Nanobody side chains at the surface of ribosomal protein uL29

The target is uL29, a protein of the large ribosomal subunit, from a bacterium of the Terrabacteria group. Its site is mostly helical, mixing polar and charged side chains with alanines and leucines, and takes in a loop and the N-terminal segment.

Target sequence: MALPKIEDARSLSDAELEQEILAAKRQLFDLRLQKATKRLEKPHQFKHLKHRIAQLMTVERERQLAKQKESTDTSQSDTPQSEQSDTPQSESDE

The binder is a nanobody of 124 residues, starting from this sequence: QVQLVESGGSLVQPGGSLRLSCAASGRTSEIQAMGWFRQAPGKEREFVAAINTIIYETNYADSAKGRFTLSRDNTKNTVYLQMNSLKPDDTAVYYCAAMLTLYDYDDESNYDYWGQGTQVTVSS

Structure prediction before any mutation:
Amino acid sequence: MALPKIEDARSLSDAELEQEILAAKRQLFDLRLQKATKRLEKPHQFKHLKHRIAQLMTVERERQLAKQKESTDTSQSDTPQSEQSDTPQSESDE
Amino acid sequence: QVQLVESGGSLVQPGGSLRLSCAASGRTSEIQAMGWFRQAPGKEREFVAAINTIIYETNYADSAKGRFTLSRDNTKNTVYLQMNSLKPDDTAVYYCAAMLTLYDYDDESNYDYWGQGTQVTVSS
Repeated sequence: MALPKIEDARSLSDAELEQEILAAKRQLFDLRLQKATKRLEKPHQFKHLKHRIAQLMTVERERQLAKQKESTDTSQSDTPQSEQSDTPQSESDE
Repeated sequence: QVQLVESGGSLVQPGGSLRLSCAASGRTSEIQAMGWFRQAPGKEREFVAAINTIIYETNYADSAKGRFTLSRDNTKNTVYLQMNSLKPDDTAVYYCAAMLTLYDYDDESNYDYWGQGTQVTVSS
């Protein structure tokens, strides 16, 4: 039961998360090379590493979506141009 | 490029416990695994334990299994070796080491960086 949990990835800063993804992808490359040269002794590491990368990418996507949502809310609040609109909203207008 | 600093070595009585730390600095994002080796006086350096720093998988020498636990700090730059049920045979200088390309954990030639060592003495 030593596998990392997605909660561990959620505790990383944005910079730490980026570095962890790069490190995991480098390890994946090394294991692929070991497999291609028939030196891979621990094939279970390949599966666990793919799972870790998926965890890290999930957290990265969650943060991207949260930033988009936050930016959208701020923009809608602050831009009164366009046109209009008597009843707001959403207008969406167009 | 990578510096490793061990700490926590001490004199303890048989049956006691001790926790060693290894802090890595420098280009730590290149590290793929970290391990502990030990060298008793007059003996060759031998593997104790290692951890894959990406997937947290651990590997232990037979002499360490069941008594020692290797773990990684959430900061990822520090690993700990918790040593329980210590015996006089565990007396040695303990070295931390880091591997930049993942290979067999128990082969010291696969480790690229080494610490200066910390002395553990188990004596009544």

Numbering runs sequentially along each chain, not by an antibody scheme. Nothing here has been assayed: all structures and effects on binding are model predictions. The starting design is the first running best.

1. What does L100Y do in CDR3, where the binder's Leu100 only grazes the target's Asp30? The swap is computed to be neutral, so the running best stands. Tyr100 makes a backbone hydrogen bond to target Arg26, as does binder Glu30, and binder Leu102 gains packing on target Leu31. Meanwhile, binder Ser29 loses its backbone bond to Arg26, and framework Arg72 loses its salt bridge with target Glu20. The gains and losses may simply cancel.

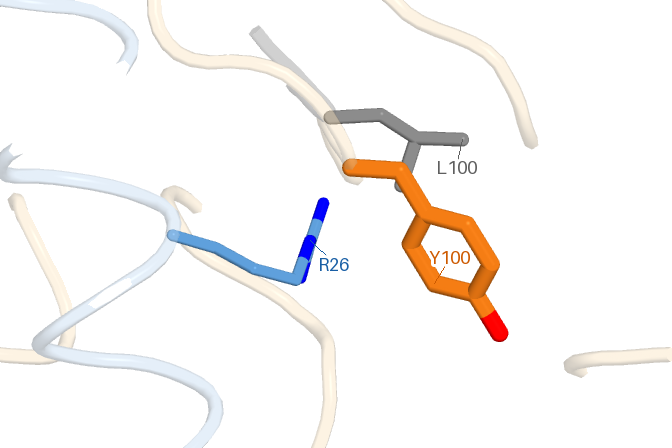
L100Y is shown beside target Arg26, with the old side chain in gray, the new one in orange and the target in blue. Throughout, dashed lines are the polar contacts of just the one model drawn; the discussion ignores those that don't recur across predictions.

2. How do I54L and I55A fare together in CDR2? Binder Ile54 packs on the target's Ala23, Ala24, Gln27 and Leu49, and Ile55 on its Gln45, His48 and Leu49. The pair is computed to be strongly unfavorable and is dropped. The model cannot place this variant with confidence. Leucine branches differently and alanine is much shorter, so either could spoil the packing.

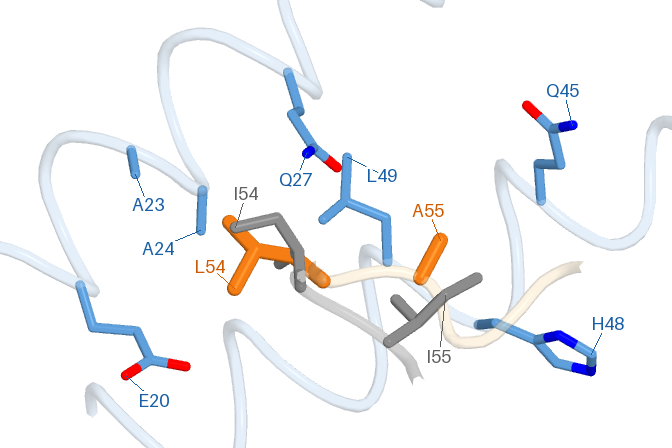
I54L and I55A are shown with target Ala23, Ala24, Gln27, Gln45, His48 and Leu49.

3. What follows from S29E in CDR1? Binder Ser29 packs against and hydrogen-bonds to target Gln19, and has a backbone bond to target Arg26. The swap is computed to be unfavorable and is not kept. No reliable pose emerges, but a long, charged glutamate may fit poorly where a small serine sits against the helix.

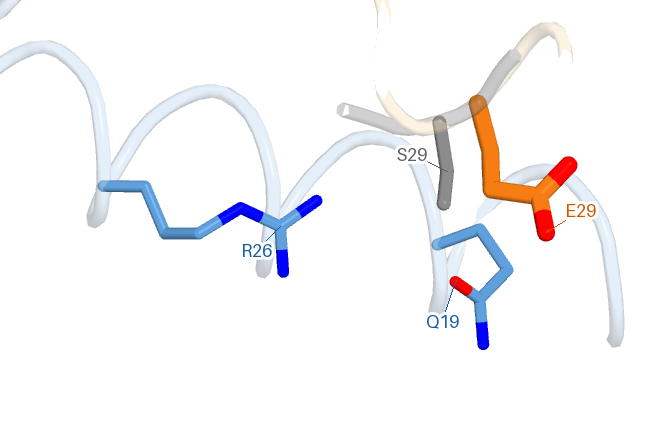
S29E is shown with target Gln19 and Arg26.

4. What is the effect of Q32D, given that Gln32 in CDR1 packs on target Gln27 and hydrogen-bonds to it through both side chain and backbone? It is computed to be strongly unfavorable, and Gln32 stays. The variant's placement is uncertain. Aspartate is shorter and has no side-chain hydrogen bond donor, so it probably cannot reproduce the pairing of glutamines.

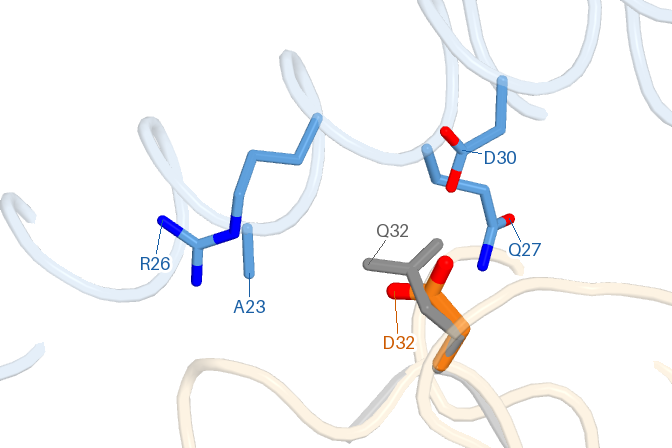
Q32D, laid onto the earlier design's pose, is shown with target Ala23, Arg26, Gln27 and Asp30.

5. What about Y56W, at a CDR2 tyrosine that rests on target Pro4? This swap is computed to be favorable, and the variant becomes the running best. Trp56 keeps the Pro4 contact and also packs on target Asp8. The broader ring probably covers more of the target's N-terminal region. The salt bridge between binder Arg72 and target Glu20 disappears, which suggests it is dispensable.

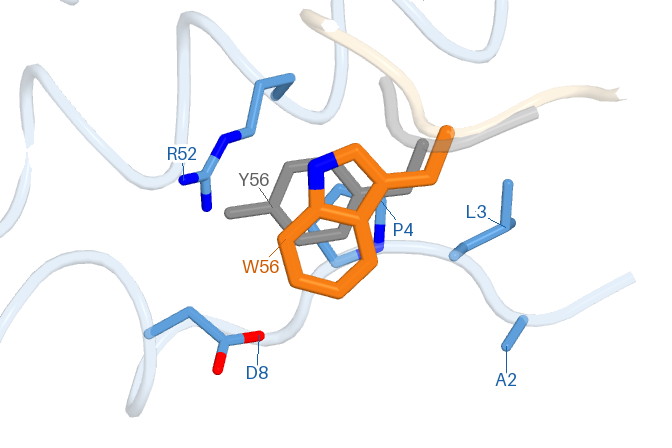
Y56W is shown with target Ala2, Leu3, Pro4, Asp8 and Arg52.

6. How does L102F play out in CDR3? In the running best, Leu102 packs on target Gln27 and Leu31 and has a backbone hydrogen bond to target Gln34. The change is computed to be favorable and joins Trp56 in the running best. Phe102 retains those contacts, extends its packing to target Asp30 and Gln45, and adds a backbone bond to Asp30. A flat, nonpolar ring seems to fill this space more completely.

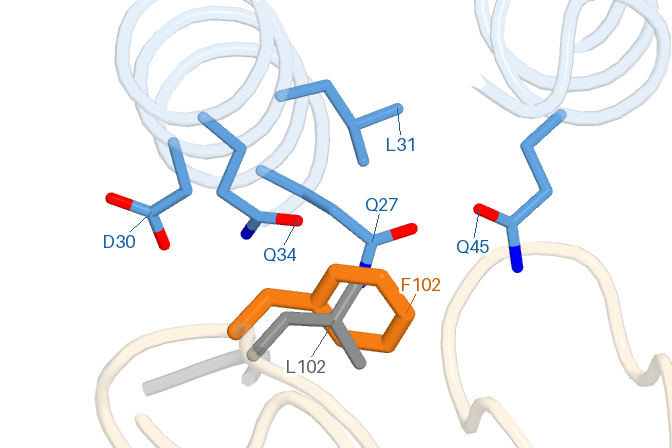
L102F is shown with target Gln27, Asp30, Leu31, Gln34 and Gln45.

7. What happens when W56I is combined with Y103N? Binder Trp56 packs on target Pro4 and Asp8, and Tyr103 in CDR3 on target Gln34. The variant is computed to be strongly unfavorable and is set aside. Ile56 only brushes target Ala2, and Asn103 hardly reaches Gln34. Lost aromatic packing is a likely cause, although the cost cannot be divided between the swaps.

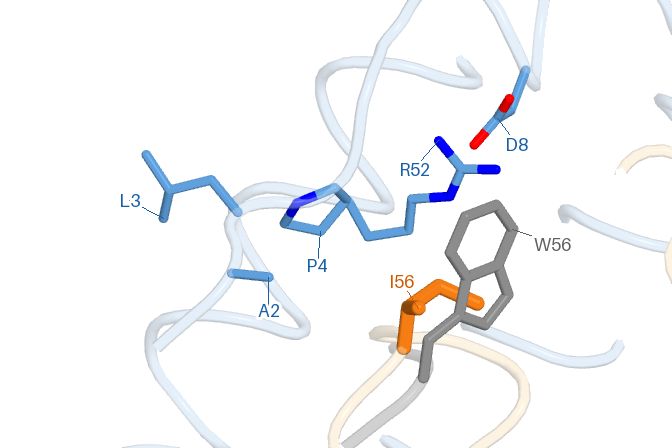
W56I is shown with target Ala2, Leu3, Pro4, Asp8 and Arg52.

8. Where do I55T and F102R lead? Binder Ile55 lies on target Gln45, His48 and Leu49, while Phe102 lies on target Gln27, Asp30, Leu31 and Gln45. Together the swaps are computed to be strongly unfavorable, and neither is kept. The model settles on no dependable arrangement. Each swap puts a polar or charged group in a closely packed position, so either or both may be responsible.

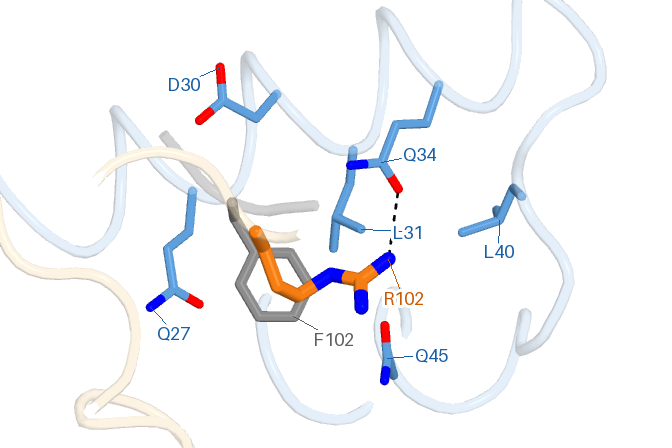
F102R is shown with target Gln27, Asp30, Leu31, Gln34, Leu40 and Gln45.

9. What does Q32K bring? Binder Gln32 now hydrogen-bonds to the target backbone at Ala23 and Gln27, besides its other contacts with Gln27. Lysine is computed to be strongly unfavorable, leaving the running best unchanged. The pose is too uncertain to read. Lysine can donate hydrogen bonds but cannot accept them, and like aspartate it brings a charge where a neutral amide seems to fit.

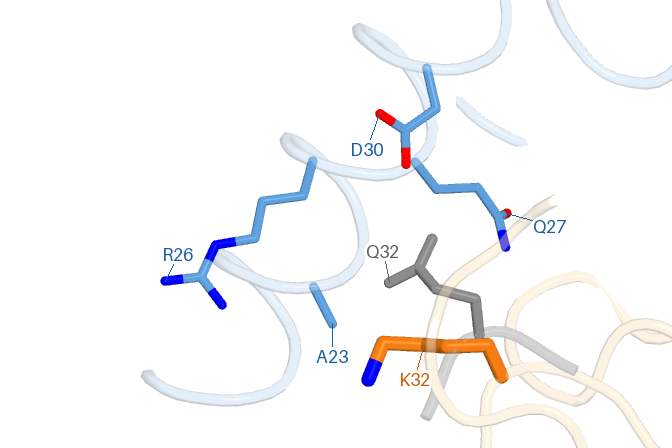
Q32K is shown with target Ala23, Arg26, Gln27 and Asp30.

10. How does CDR2 respond to I55H with E57L? Binder Ile55 packs on target Gln45, His48 and Leu49, and Glu57 hydrogen-bonds to target His44. The combination is computed to be strongly unfavorable and is discarded. No trustworthy complex is predicted. Histidine may fit the isoleucine's space badly, and leucine's side chain cannot bond to His44, but neither effect is isolated.

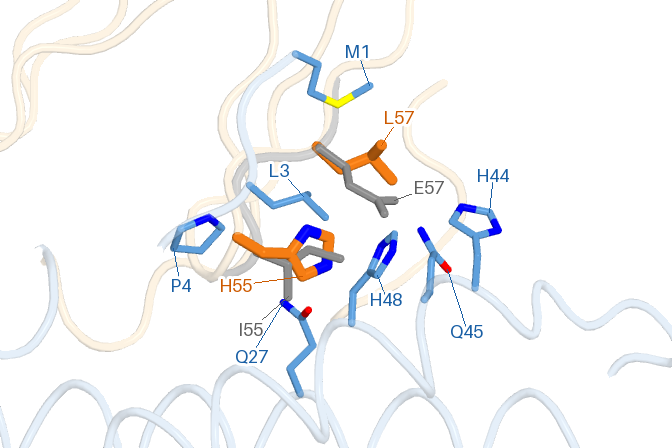
I55H and E57L, laid onto the earlier design's pose, are shown with target Pro4, Gln27, His44, Gln45 and His48.

11. What comes of E30W in CDR1, where binder Glu30 is in only light contact with target Arg26? The effect is computed to be neutral, and Glu30 remains. Trp30 does pack on Arg26, as aromatic rings often do on arginine. That contact may be worth little here, or may just offset the loss of a negative charge near the arginine.

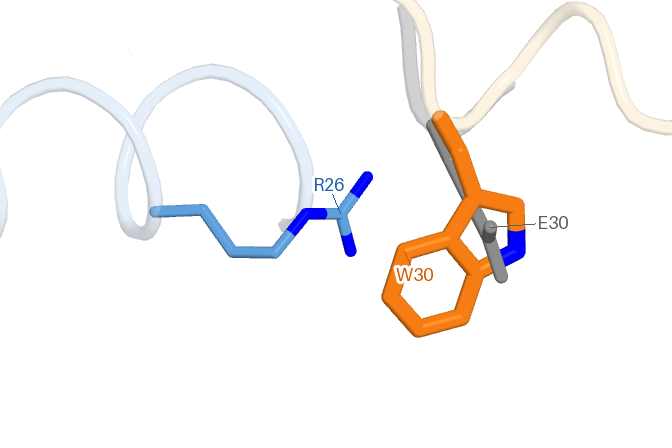
E30W is shown with target Arg26.

12. What results from Y105G, at a CDR3 tyrosine that just skims target Gln45 in the running best? The swap is computed to be strongly unfavorable, so Tyr105 stays. Gly105 has no lasting target contact, and the pose shifts. Binder Gln32 loses its backbone bond to target Gln27, and binder Ile54 loses its packing on target Leu49. The tyrosine's own light contact hardly explains this; it may support the shape of CDR3, which glycine would loosen.

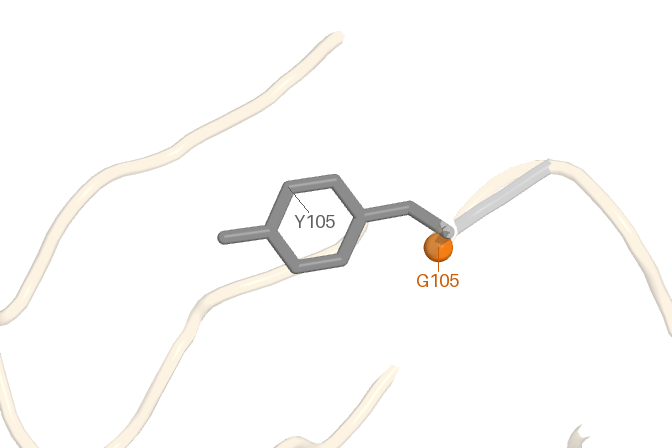
Y105G is shown with the old binder laid onto the new pose and no target residue near enough to draw.

13. How is I54W received where binder Ile54 meets target Ala23, Ala24, Gln27 and Leu49? It is computed to be strongly unfavorable and goes no further. The model finds no convincing fit. Small alanines let the isoleucine approach the helix closely, probably leaving little room for a side chain of different shape, especially one this large.

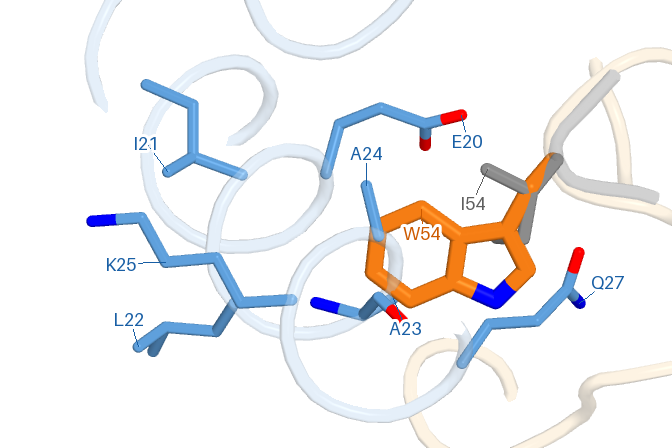
I54W, laid onto the earlier design's pose, is shown with target Glu20, Ala23, Ala24 and Gln27.

14. What do W56M and F102S do together? Binder Trp56 covers target Pro4 and Asp8, and Phe102 sits among target Gln27, Asp30, Leu31 and Gln45. This variant is computed to be strongly unfavorable, and both rings are retained. Its binding mode is unresolved. Flexible methionine and small, polar serine presumably offer less packing surface, though their separate effects are unknown.

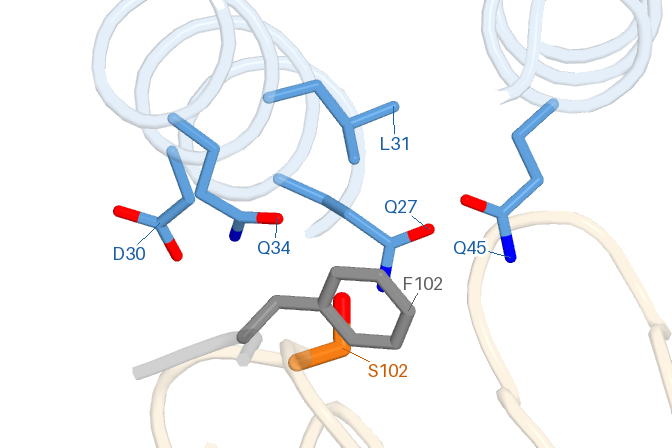
F102S, laid onto the earlier design's pose, is shown with target Gln27, Asp30, Leu31, Gln34 and Gln45.

15. And Q32R, at the binder glutamine that bonds to target Gln27 and the backbone of target Ala23? Arginine is computed to be strongly unfavorable and is not adopted. Again the model cannot orient the binder reliably. Acidic and basic replacements fare alike, which suggests that glutamine's length and neutral amide are what suit this spot.

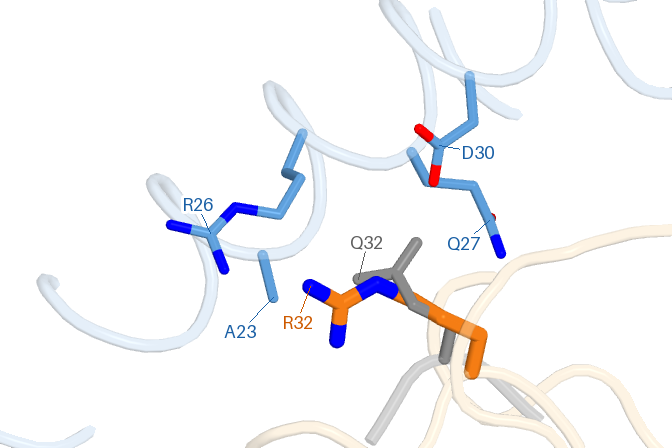
Q32R is shown with target Ala23, Arg26, Gln27 and Asp30.

16. What is the joint effect of T58V and Y103G? Thr58 in CDR2 grazes target Met1, and binder Tyr103 packs on target Gln34. The pair is computed to be neutral, so the running best holds. Val58 has no persistent target contact, and Gly103 scarcely meets Gln34. Unless the swaps compensate for each other, the ring at 103 contributes little, which points tentatively to W56I as the costlier swap in variant 7.

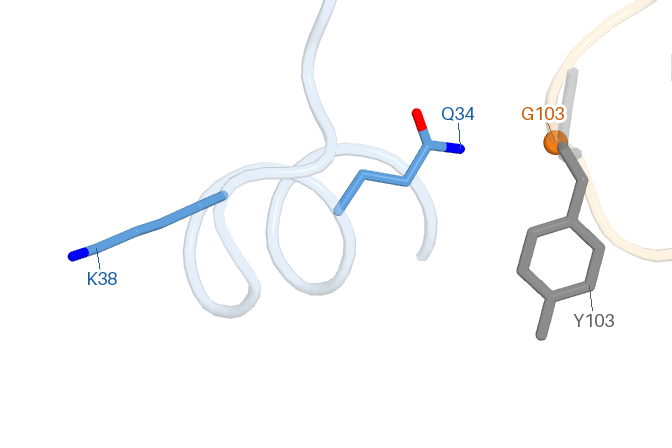
Y103G is shown with target Gln34 and Lys38.

17. What does D104E change in CDR3, where Asp104 has no stable contact with the target? It is computed to be neutral and is not carried forward. The longer Glu104 forms a salt bridge with target Arg39 but also lies close to the negative charge of target Glu41. Attraction and repulsion plausibly balance.

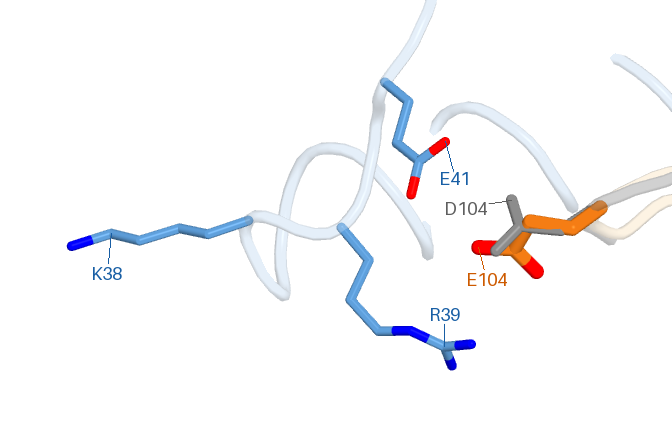
D104E is shown with target Lys38, Arg39 and Glu41.

18. How does Y103E work out alongside D104N, with binder Tyr103 packed on target Gln34 and Asp104 lacking a steady partner? The pair is computed to be favorable and gives the new running best. Glu103 forms a salt bridge with target Arg39, while Asn104 packs on and hydrogen-bonds to target Glu41. Binder Ile54 loses its packing on target Leu49. Moving the negative charge along by one residue seems to engage Arg39 without repelling Glu41, though neither swap can be credited alone.

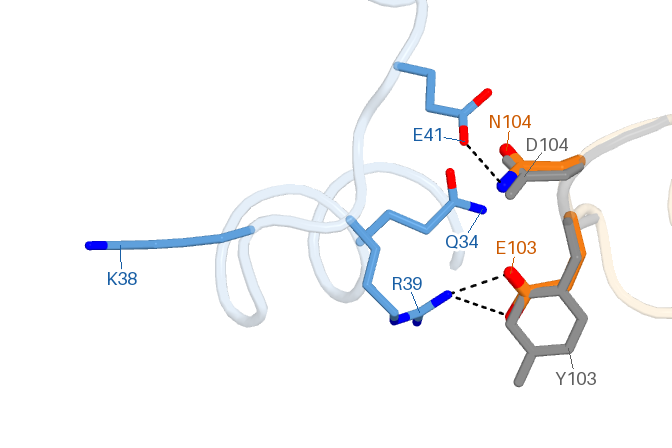
Y103E and D104N are shown with target Gln34, Lys38, Arg39 and Glu41.

The best design overall is variant 18, carrying Y56W, L102F, Y103E and D104N. It is computed to be far more favorable than the start, and its interface is predicted with confidence.

Final sequence: QVQLVESGGSLVQPGGSLRLSCAASGRTSEIQAMGWFRQAPGKEREFVAAINTIIWETNYADSAKGRFTLSRDNTKNTVYLQMNSLKPDDTAVYYCAAMLTFENYDDESNYDYWGQGTQVTVSS

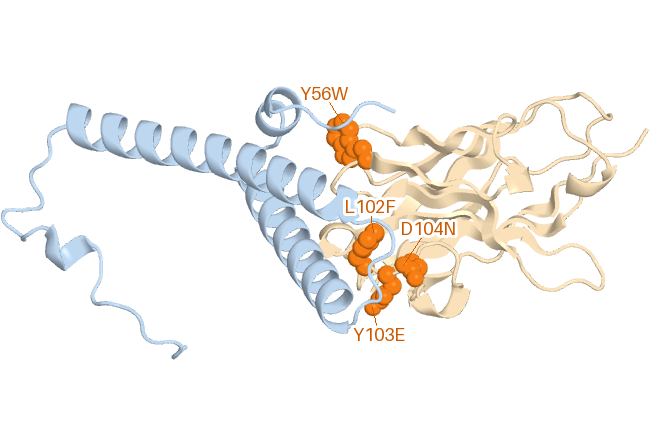
The final complex shows the target in pale blue and the binder in pale orange, with side chains that differ from the start as orange spheres.

The predictions favor a binder built around target Gln27. Binder Gln32 and Asn52 hydrogen-bond to it, while Ile54 and Phe102 pack against it. Position 32 appears to need its neutral amide, and position 54 a compact, branched side chain against target Ala23 and Ala24. Binder Ile55 and Glu57 hold the neighboring surface from target His44 to Leu49, although they were only changed alongside other positions.

Larger aromatic side chains are favored at two binder positions: tryptophan at 56, over target Pro4 and Asp8, and phenylalanine at 102, beside target Leu31. At the target's charged loop, the predictions favor an acid at binder 103 for Arg39 together with a neutral amide at 104 for Glu41. They also favor keeping the small Ser29 against target Gln19, and keeping Tyr105, which hydrogen-bonds to target Gln45 in the final model.

The changes to avoid, by these predictions, are a charge at binder position 32, glutamate at 29, great bulk at 54, glycine at 105, and combinations that remove the packing at 55, 56 or 102. Larger rings at binder positions 30 and 100 bring no computed gain.